User: The target is a CdiI immunity protein domain-containing protein from Yersinia intermedia, and the binder is a 71-residue minibinder.

Target: MNKELKLFDDVLYISNAEYIYNVLHSIQKDDRLSDVIDLLDEDLLQIKYLNGSIVDVGWYPSFDESGYFKVMSIRHDDWENPIYSSTLGFSLNQLLEEIKMAISKI

Starting binder: QRPKFLIPFDATTRRILRMQDRVAELGERVREAKARAPNSGEAAVLRGELSAERRALAREVRQARLERRAQ

Backbone model:
């Protein structure tokens, strides 16, 4: 059973997802940081998997143009020891690739 | 103090996701208008509407964030 994750121009199909929170869907591929900065807080994307794993994306510091995305894959609710972690500036193409990588680690 | 939590699937979260769906629909209309005529008045109007809906979504997100951190 698959759920859809819509990101920019792309649709990913997520196997075994219990729940998807996706504010990133409100951002288009050609948006500039200034167009969307008011949406960028710590809670941009969460995929909760049936096995308890999580893919998480946030922006830090919230609402700060000098901030960064952080992409993580978490097993067993262990937020302190992600099995994948990446930080990147505002590049929506790179963000999409990092989300795909984080999903691949689940 | 905790670095992250699962986002609760409550009434506030459901409202945010509905608002996000509306913003995404507007975004699609902006893309279509830009494909027809990239610098048209129609595209400019739709981008303005998109910006307004994004601000409304941002206000809800900020309010939810404040409520979650107060707990």
């Amino acid at each position: 059973m698959n759920k859809e994750l819509k990101l920019f121009d792309d649709v990913l199909y997520i196997s075994n997802a219990e729940y998807i929170y996706n504010v990133l869907h409100s951002i288009q591929k050609d948006d500039r940081l200034s167009d969307v900065i008011d949406l960028l807080d710590e809670d941009l994307l969460q995929i909760k998997y049936l096995n308890g794993s999580i893919v998480d994306v946030g922006w830090y510091p919230s609402f700060d143009e000098s901030g960064y995305f952080k992409v993580m894959s978490i097993r067993h609710d262990d937020w302190e020891n992600p099995i994948y972690s990446s930080t990147l500036g505002f590049s929506l193409n790179q963000l999409l690739e990092e989300i795909k990588m984080a999903i691949s680690k689940i | 103090q905790r670095p992250k939590f699962l986002i609760p699937f409550d009434a506030t979260t459901r409202r945010i996701l509905r608002m996000q769906d509306r913003v995404a629909e507007l975004g699609e209309r902006v893309r279509e208008a830009k494909a027809r005529a990239p610098n048209s008045g129609e595209a400019a109007v739709l981008r303005g509407e998109l910006s307004a809906e994004r601000r409304a979504l941002a206000r809800e997100v900020r309010q939810a964030r404040l409520e979650r951190r107060a707990q």

What is the site like?

Reply: The binder's opening loop lies against target strand residues Y19, Y21 and Q46. Its first helix meets target Y21, H25 and S26, while its second faces target L39, F63 and an acidic stretch from D38 to D43. All structures and binding effects here come from computation rather than measurement. Each design builds on the best so far, called the reference.

User: Would you keep A58Y or drop it?

Reply: Drop it; predicted binding suffers. In helix 2, alanine rests against target D38. Tyrosine keeps that contact, reaches target L39 and hydrogen-bonds to the backbone of target D35, so the contacts don't explain the decline.

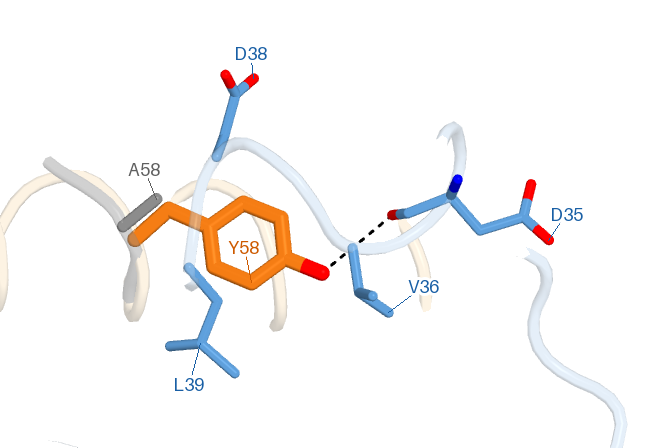
A58Y beside target D35, V36, D38 and L39, with the old side chain gray, the new one orange and target residues blue. Dashes in these pictures mark polar contacts in a single prediction; some don't hold up in repeat predictions, and the text doesn't count them.

User: Is predicted binding worse or better with F9Y/I16D/K34N?

Reply: Worse. Loop position 9 still touches target Y19. In helix 1, aspartate only grazes target Y21, where isoleucine packed, and asparagine loses lysine's salt bridge to target D30. Either loss could matter, but the mutations aren't separated.

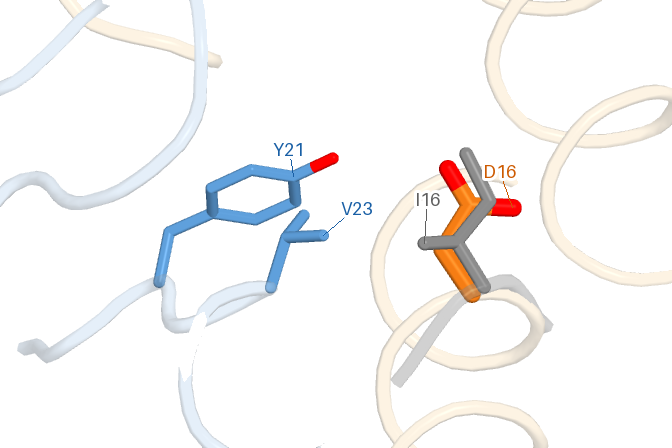
I16D beside target Y21 and V23.

User: What would you anticipate from L17W?

Reply: A decline in predicted binding. This helix 1 leucine lies against target Y21, whereas tryptophan merely brushes target I20. Binder Q20 also stops packing against target H25. The larger ring probably fits poorly here.

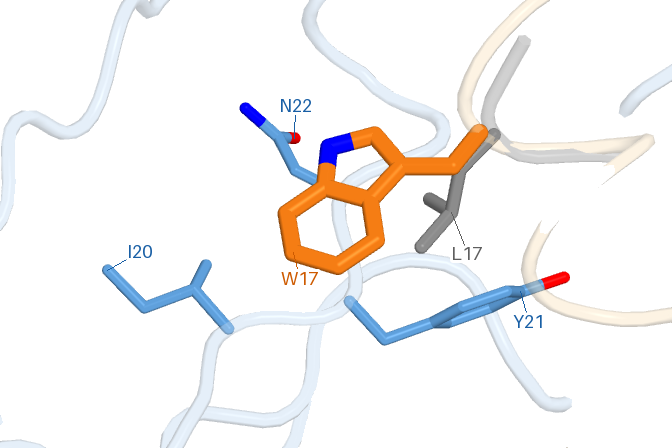
L17W beside target I20, Y21 and N22.

User: Does V23A/K34N/A58V hold the target more firmly than the reference does?

Reply: No, less firmly, as modelled. Alanine in helix 1 scarcely reaches target S26, and the salt bridge to target D30 disappears again. Binder V58 adds contact with target L39, and binder D21 bonds to target H25, but these apparently don't compensate.

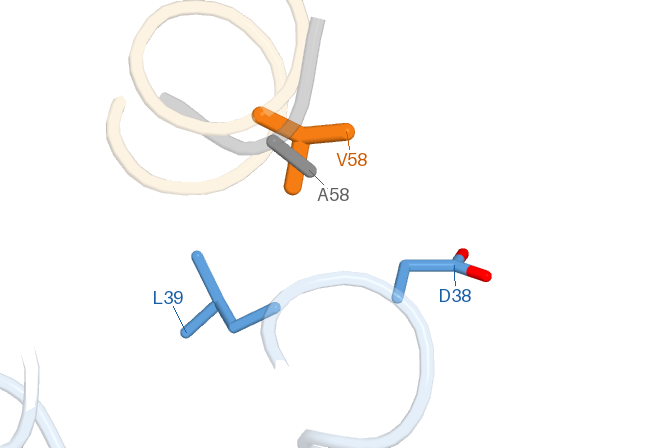
A58V beside target D38 and L39.

User: Should I prioritize V23I?

Reply: No; predicted binding falls. Isoleucine touches target S26 as valine does. Elsewhere, binder E28 approaches the similarly charged target D9, and binder R65 loses contact with target D41, so the cost may be indirect.

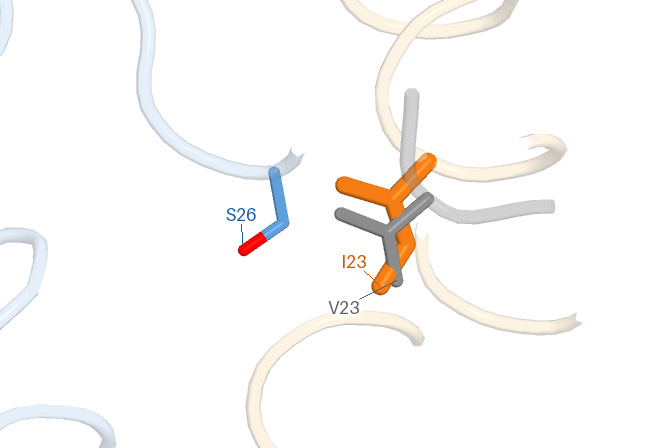
V23I beside target S26.

User: Is K4V/A24S/R65N an improvement?

Reply: No, a predicted regression. Binder K4, in the loop, forms salt bridges with target D43 and D56 and hydrogen bonds with target Y60 and the E42 backbone. Valine retains only the contact with target W79. In helix 2, asparagine gives up arginine's contacts with target D41, E42 and F63, while binder position 24 still touches target H25. Removing positive charges from beside an acidic surface is a plausible cause.

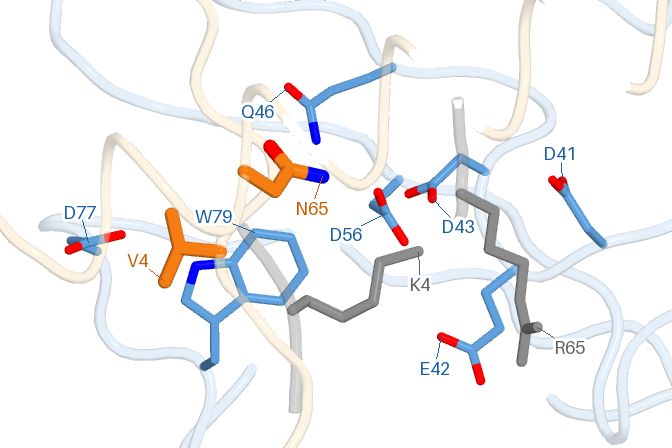
K4V/R65N with target D41, E42, D43, Q46, D56, D77 and W79.

User: Would you keep P8K/T13S/L57I?

Reply: Drop it; computed binding suffers. Neither residue at loop position 8 engages the target steadily, and position 57 still touches target L39. Serine lacks threonine's methyl group and loses target Y21, while binder Q20 and R65 also shed packing. No single mutation can be blamed.

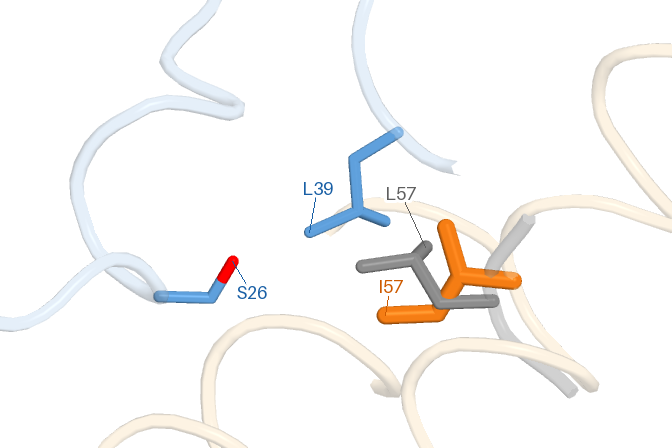
L57I beside target S26 and L39.

User: Is binding worse or better with Q20H?

Reply: Better, by prediction, so this becomes the reference. Glutamine in helix 1 hydrogen-bonds to target H25. Histidine instead bonds to target S26 and the backbone of target V23, still packing against both. Its compact polar ring seems to suit those partners. Binder F9, D21 and A24 gain contacts, although R54, R65 and R68 lose some.

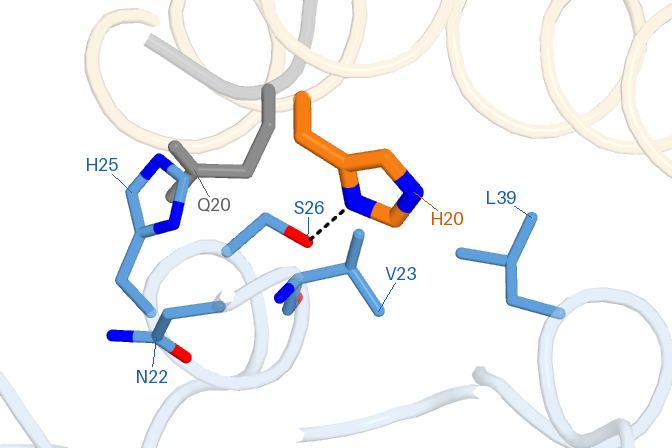
Q20H among target N22, V23, H25, S26 and L39.

User: What would you expect from F5M/V23L/L57N?

Reply: Essentially no change in predicted binding, so the reference stays. There, loop residue F5 only skims target Q46 and W79; methionine makes a backbone hydrogen bond to Q46. Binder position 23 shifts from target S26 to L39, which position 57 still touches. Binder R62 loses its salt bridge to target D38, so gains and losses may cancel.

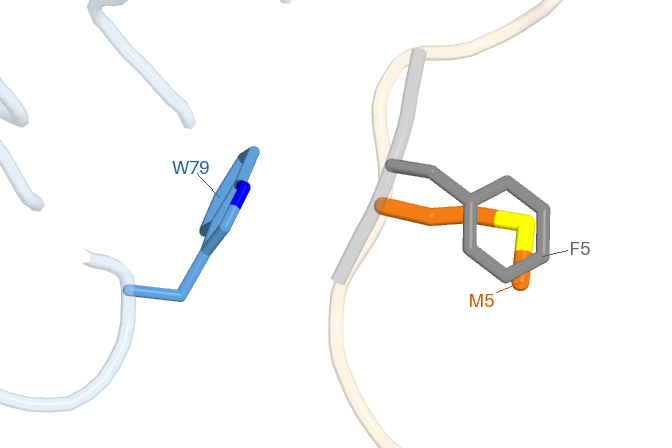
F5M beside target W79.

User: Does F5K hold the target more firmly than the reference does?

Reply: Yes, more firmly in the predictions, and it carries forward with Q20H. Phenylalanine's glancing contacts give way to a backbone hydrogen bond with target Q46. Lysine forms no salt bridge, so the benefit may lie in how the loop sits.

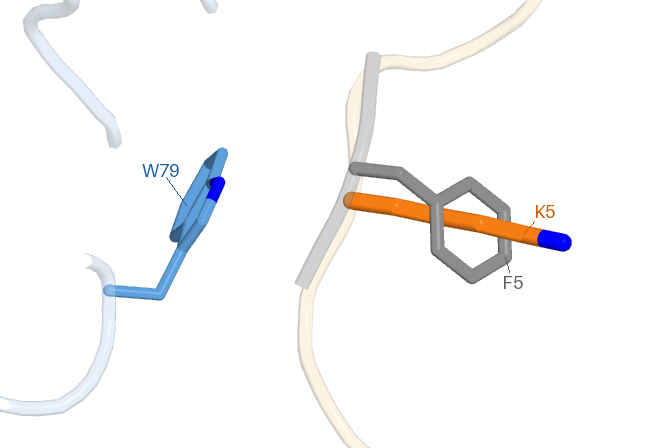
F5K beside target W79.

User: Should V30I be a priority?

Reply: There's no particular reason; computed binding is about the same, and the reference stands. Neither side chain at this helix 1 position steadily touches the target. Binder R54 gains a bond to the backbone of target S26, without evident benefit.

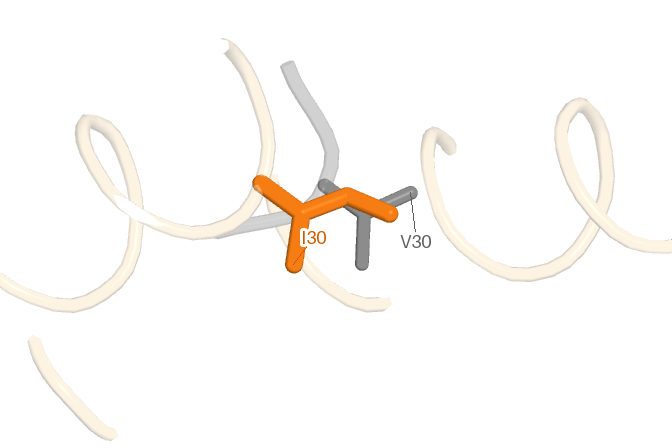
V30I, with no target residue near enough to draw.

User: Does H20Y represent an improvement?

Reply: No, a large predicted regression. Tyrosine still lies against target V23 and S26 but loses histidine's hydrogen bonds to them. This suggests that the position needs well-placed polar atoms, and that a ring alone is insufficient.

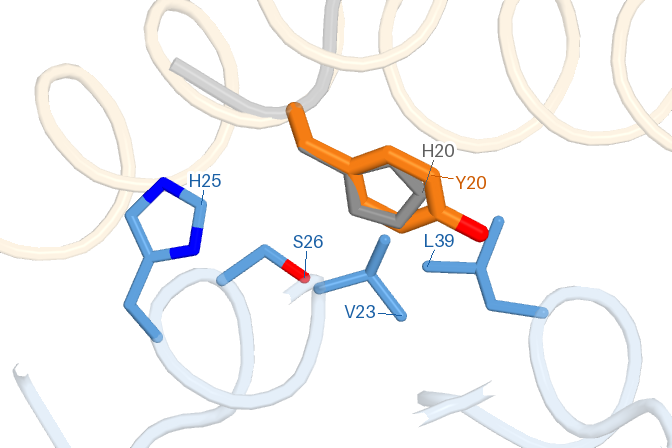
H20Y among target V23, H25, S26 and L39.

User: Would you keep or drop R47L/R54Y/R65K?

Reply: Keep it; predicted binding improves greatly, making this the reference. All three lie in helix 2. Position 47 has no steady target contact before or after. Position 54 trades a salt bridge with target D31 for light contacts with target D31, D35, V36 and L39. Lysine at 65 keeps arginine's contacts with target D41 and F63, loses E42 and S62, and bonds to the L39 backbone.

Binder H20 and V23 now reach target L39, and binder E28 bonds to target Q28, while binder L57 and A58 lose their packing. The helices may be settling differently, though the credit belongs to the combination.

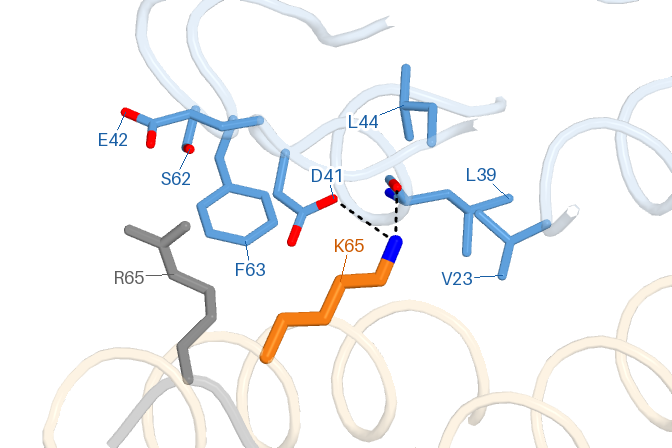
R65K among target V23, L39, D41, E42, L44, S62 and F63.

User: Is binding worse or better with Y54M?

Reply: Far worse, as computed. Methionine still grazes target D35, V36 and L39, but not D31. The contacts just gained by binder H20, V23 and E28 vanish, and those of L57 and A58 return. Despite its light touch, tyrosine may support the arrangement of the wider interface.

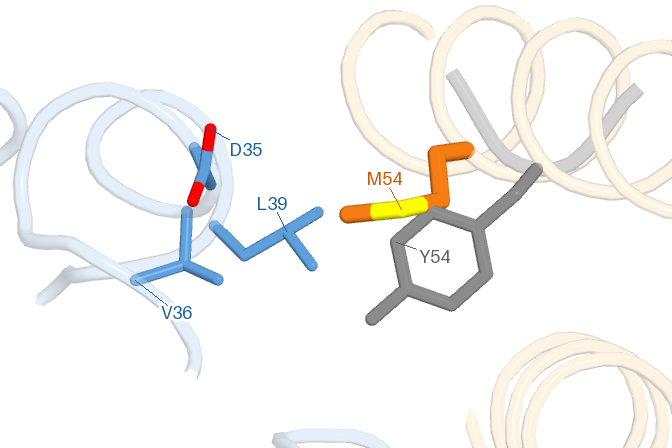
Y54M near target D35, V36 and L39, with the old binder laid onto the new pose.

User: What outcome would you anticipate for K5N?

Reply: Essentially no predicted change, so lysine stays. Asparagine preserves the backbone hydrogen bond to target Q46, suggesting that this position doesn't need a positive charge.

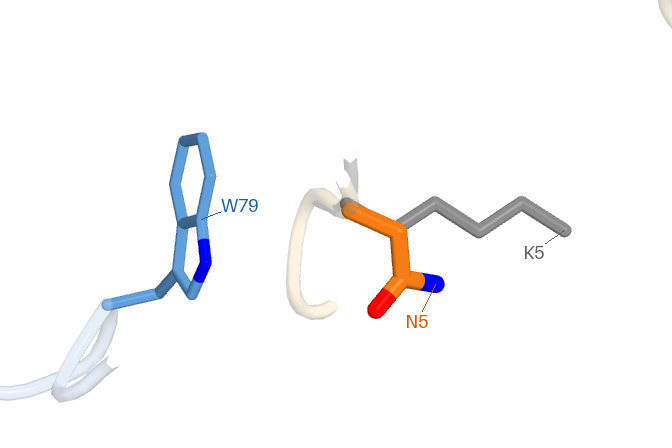
K5N beside target W79.

User: Does D21Y leave the target more firmly bound?

Reply: No, about as firmly by prediction, and the reference is unchanged. In helix 1, aspartate's hydrogen bond to target H25 is replaced by tyrosine packing against it, apparently an even trade.

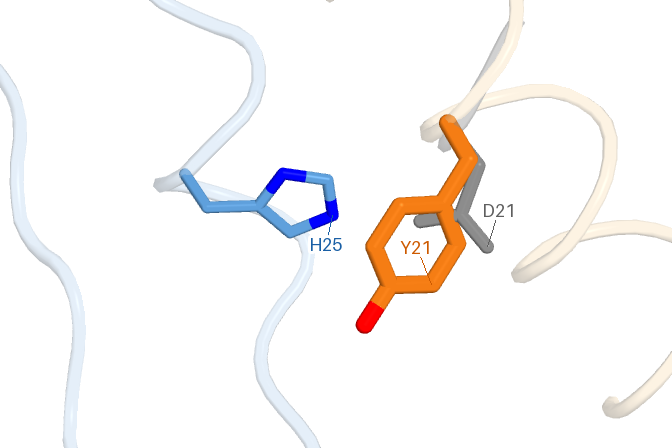
D21Y beside target H25.

User: Which design is best overall?

Reply: The one carrying F5K/Q20H/R47L/R54Y/R65K. It is predicted to bind far better than the start, with a confidently modelled interface.

Its sequence: QRPKKLIPFDATTRRILRMHDRVAELGERVREAKARAPNSGEAAVLLGELSAEYRALAREVRQAKLERRAQ

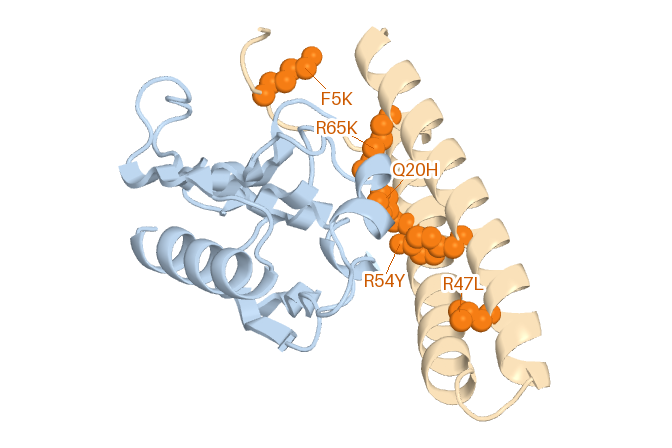
The final complex, with the target pale blue, the binder pale orange and side chains that differ from the start as orange spheres.

User: What does this target want from a binder?

Reply: In the loop, the predictions favor lysine at 4 facing target D43 and D56, although its replacement appears only alongside other mutations. Lysine or asparagine serves at 5, where the backbone bonds to target Q46. Nonpolar binder L6 meets target K48 and I54, while binder I7, F9, T13 and L17 gather around target Y21.

In the helices, they favor histidine at 20 for hydrogen bonding to target V23 and S26, valine over isoleucine at 23, and tyrosine over methionine at 54, accompanied by L47 and K65. Positive side chains at binder 62, 65 and 68 complement target D38 and D41.

They disfavor tryptophan at binder 17 and tyrosine at 20 or 58. Combined mutations also caution against aspartate at 16 or stripping positive charge from 4, 34 and 65. Extra contacts alone don't ensure better predicted binding, so judge each side chain by what happens across the whole interface.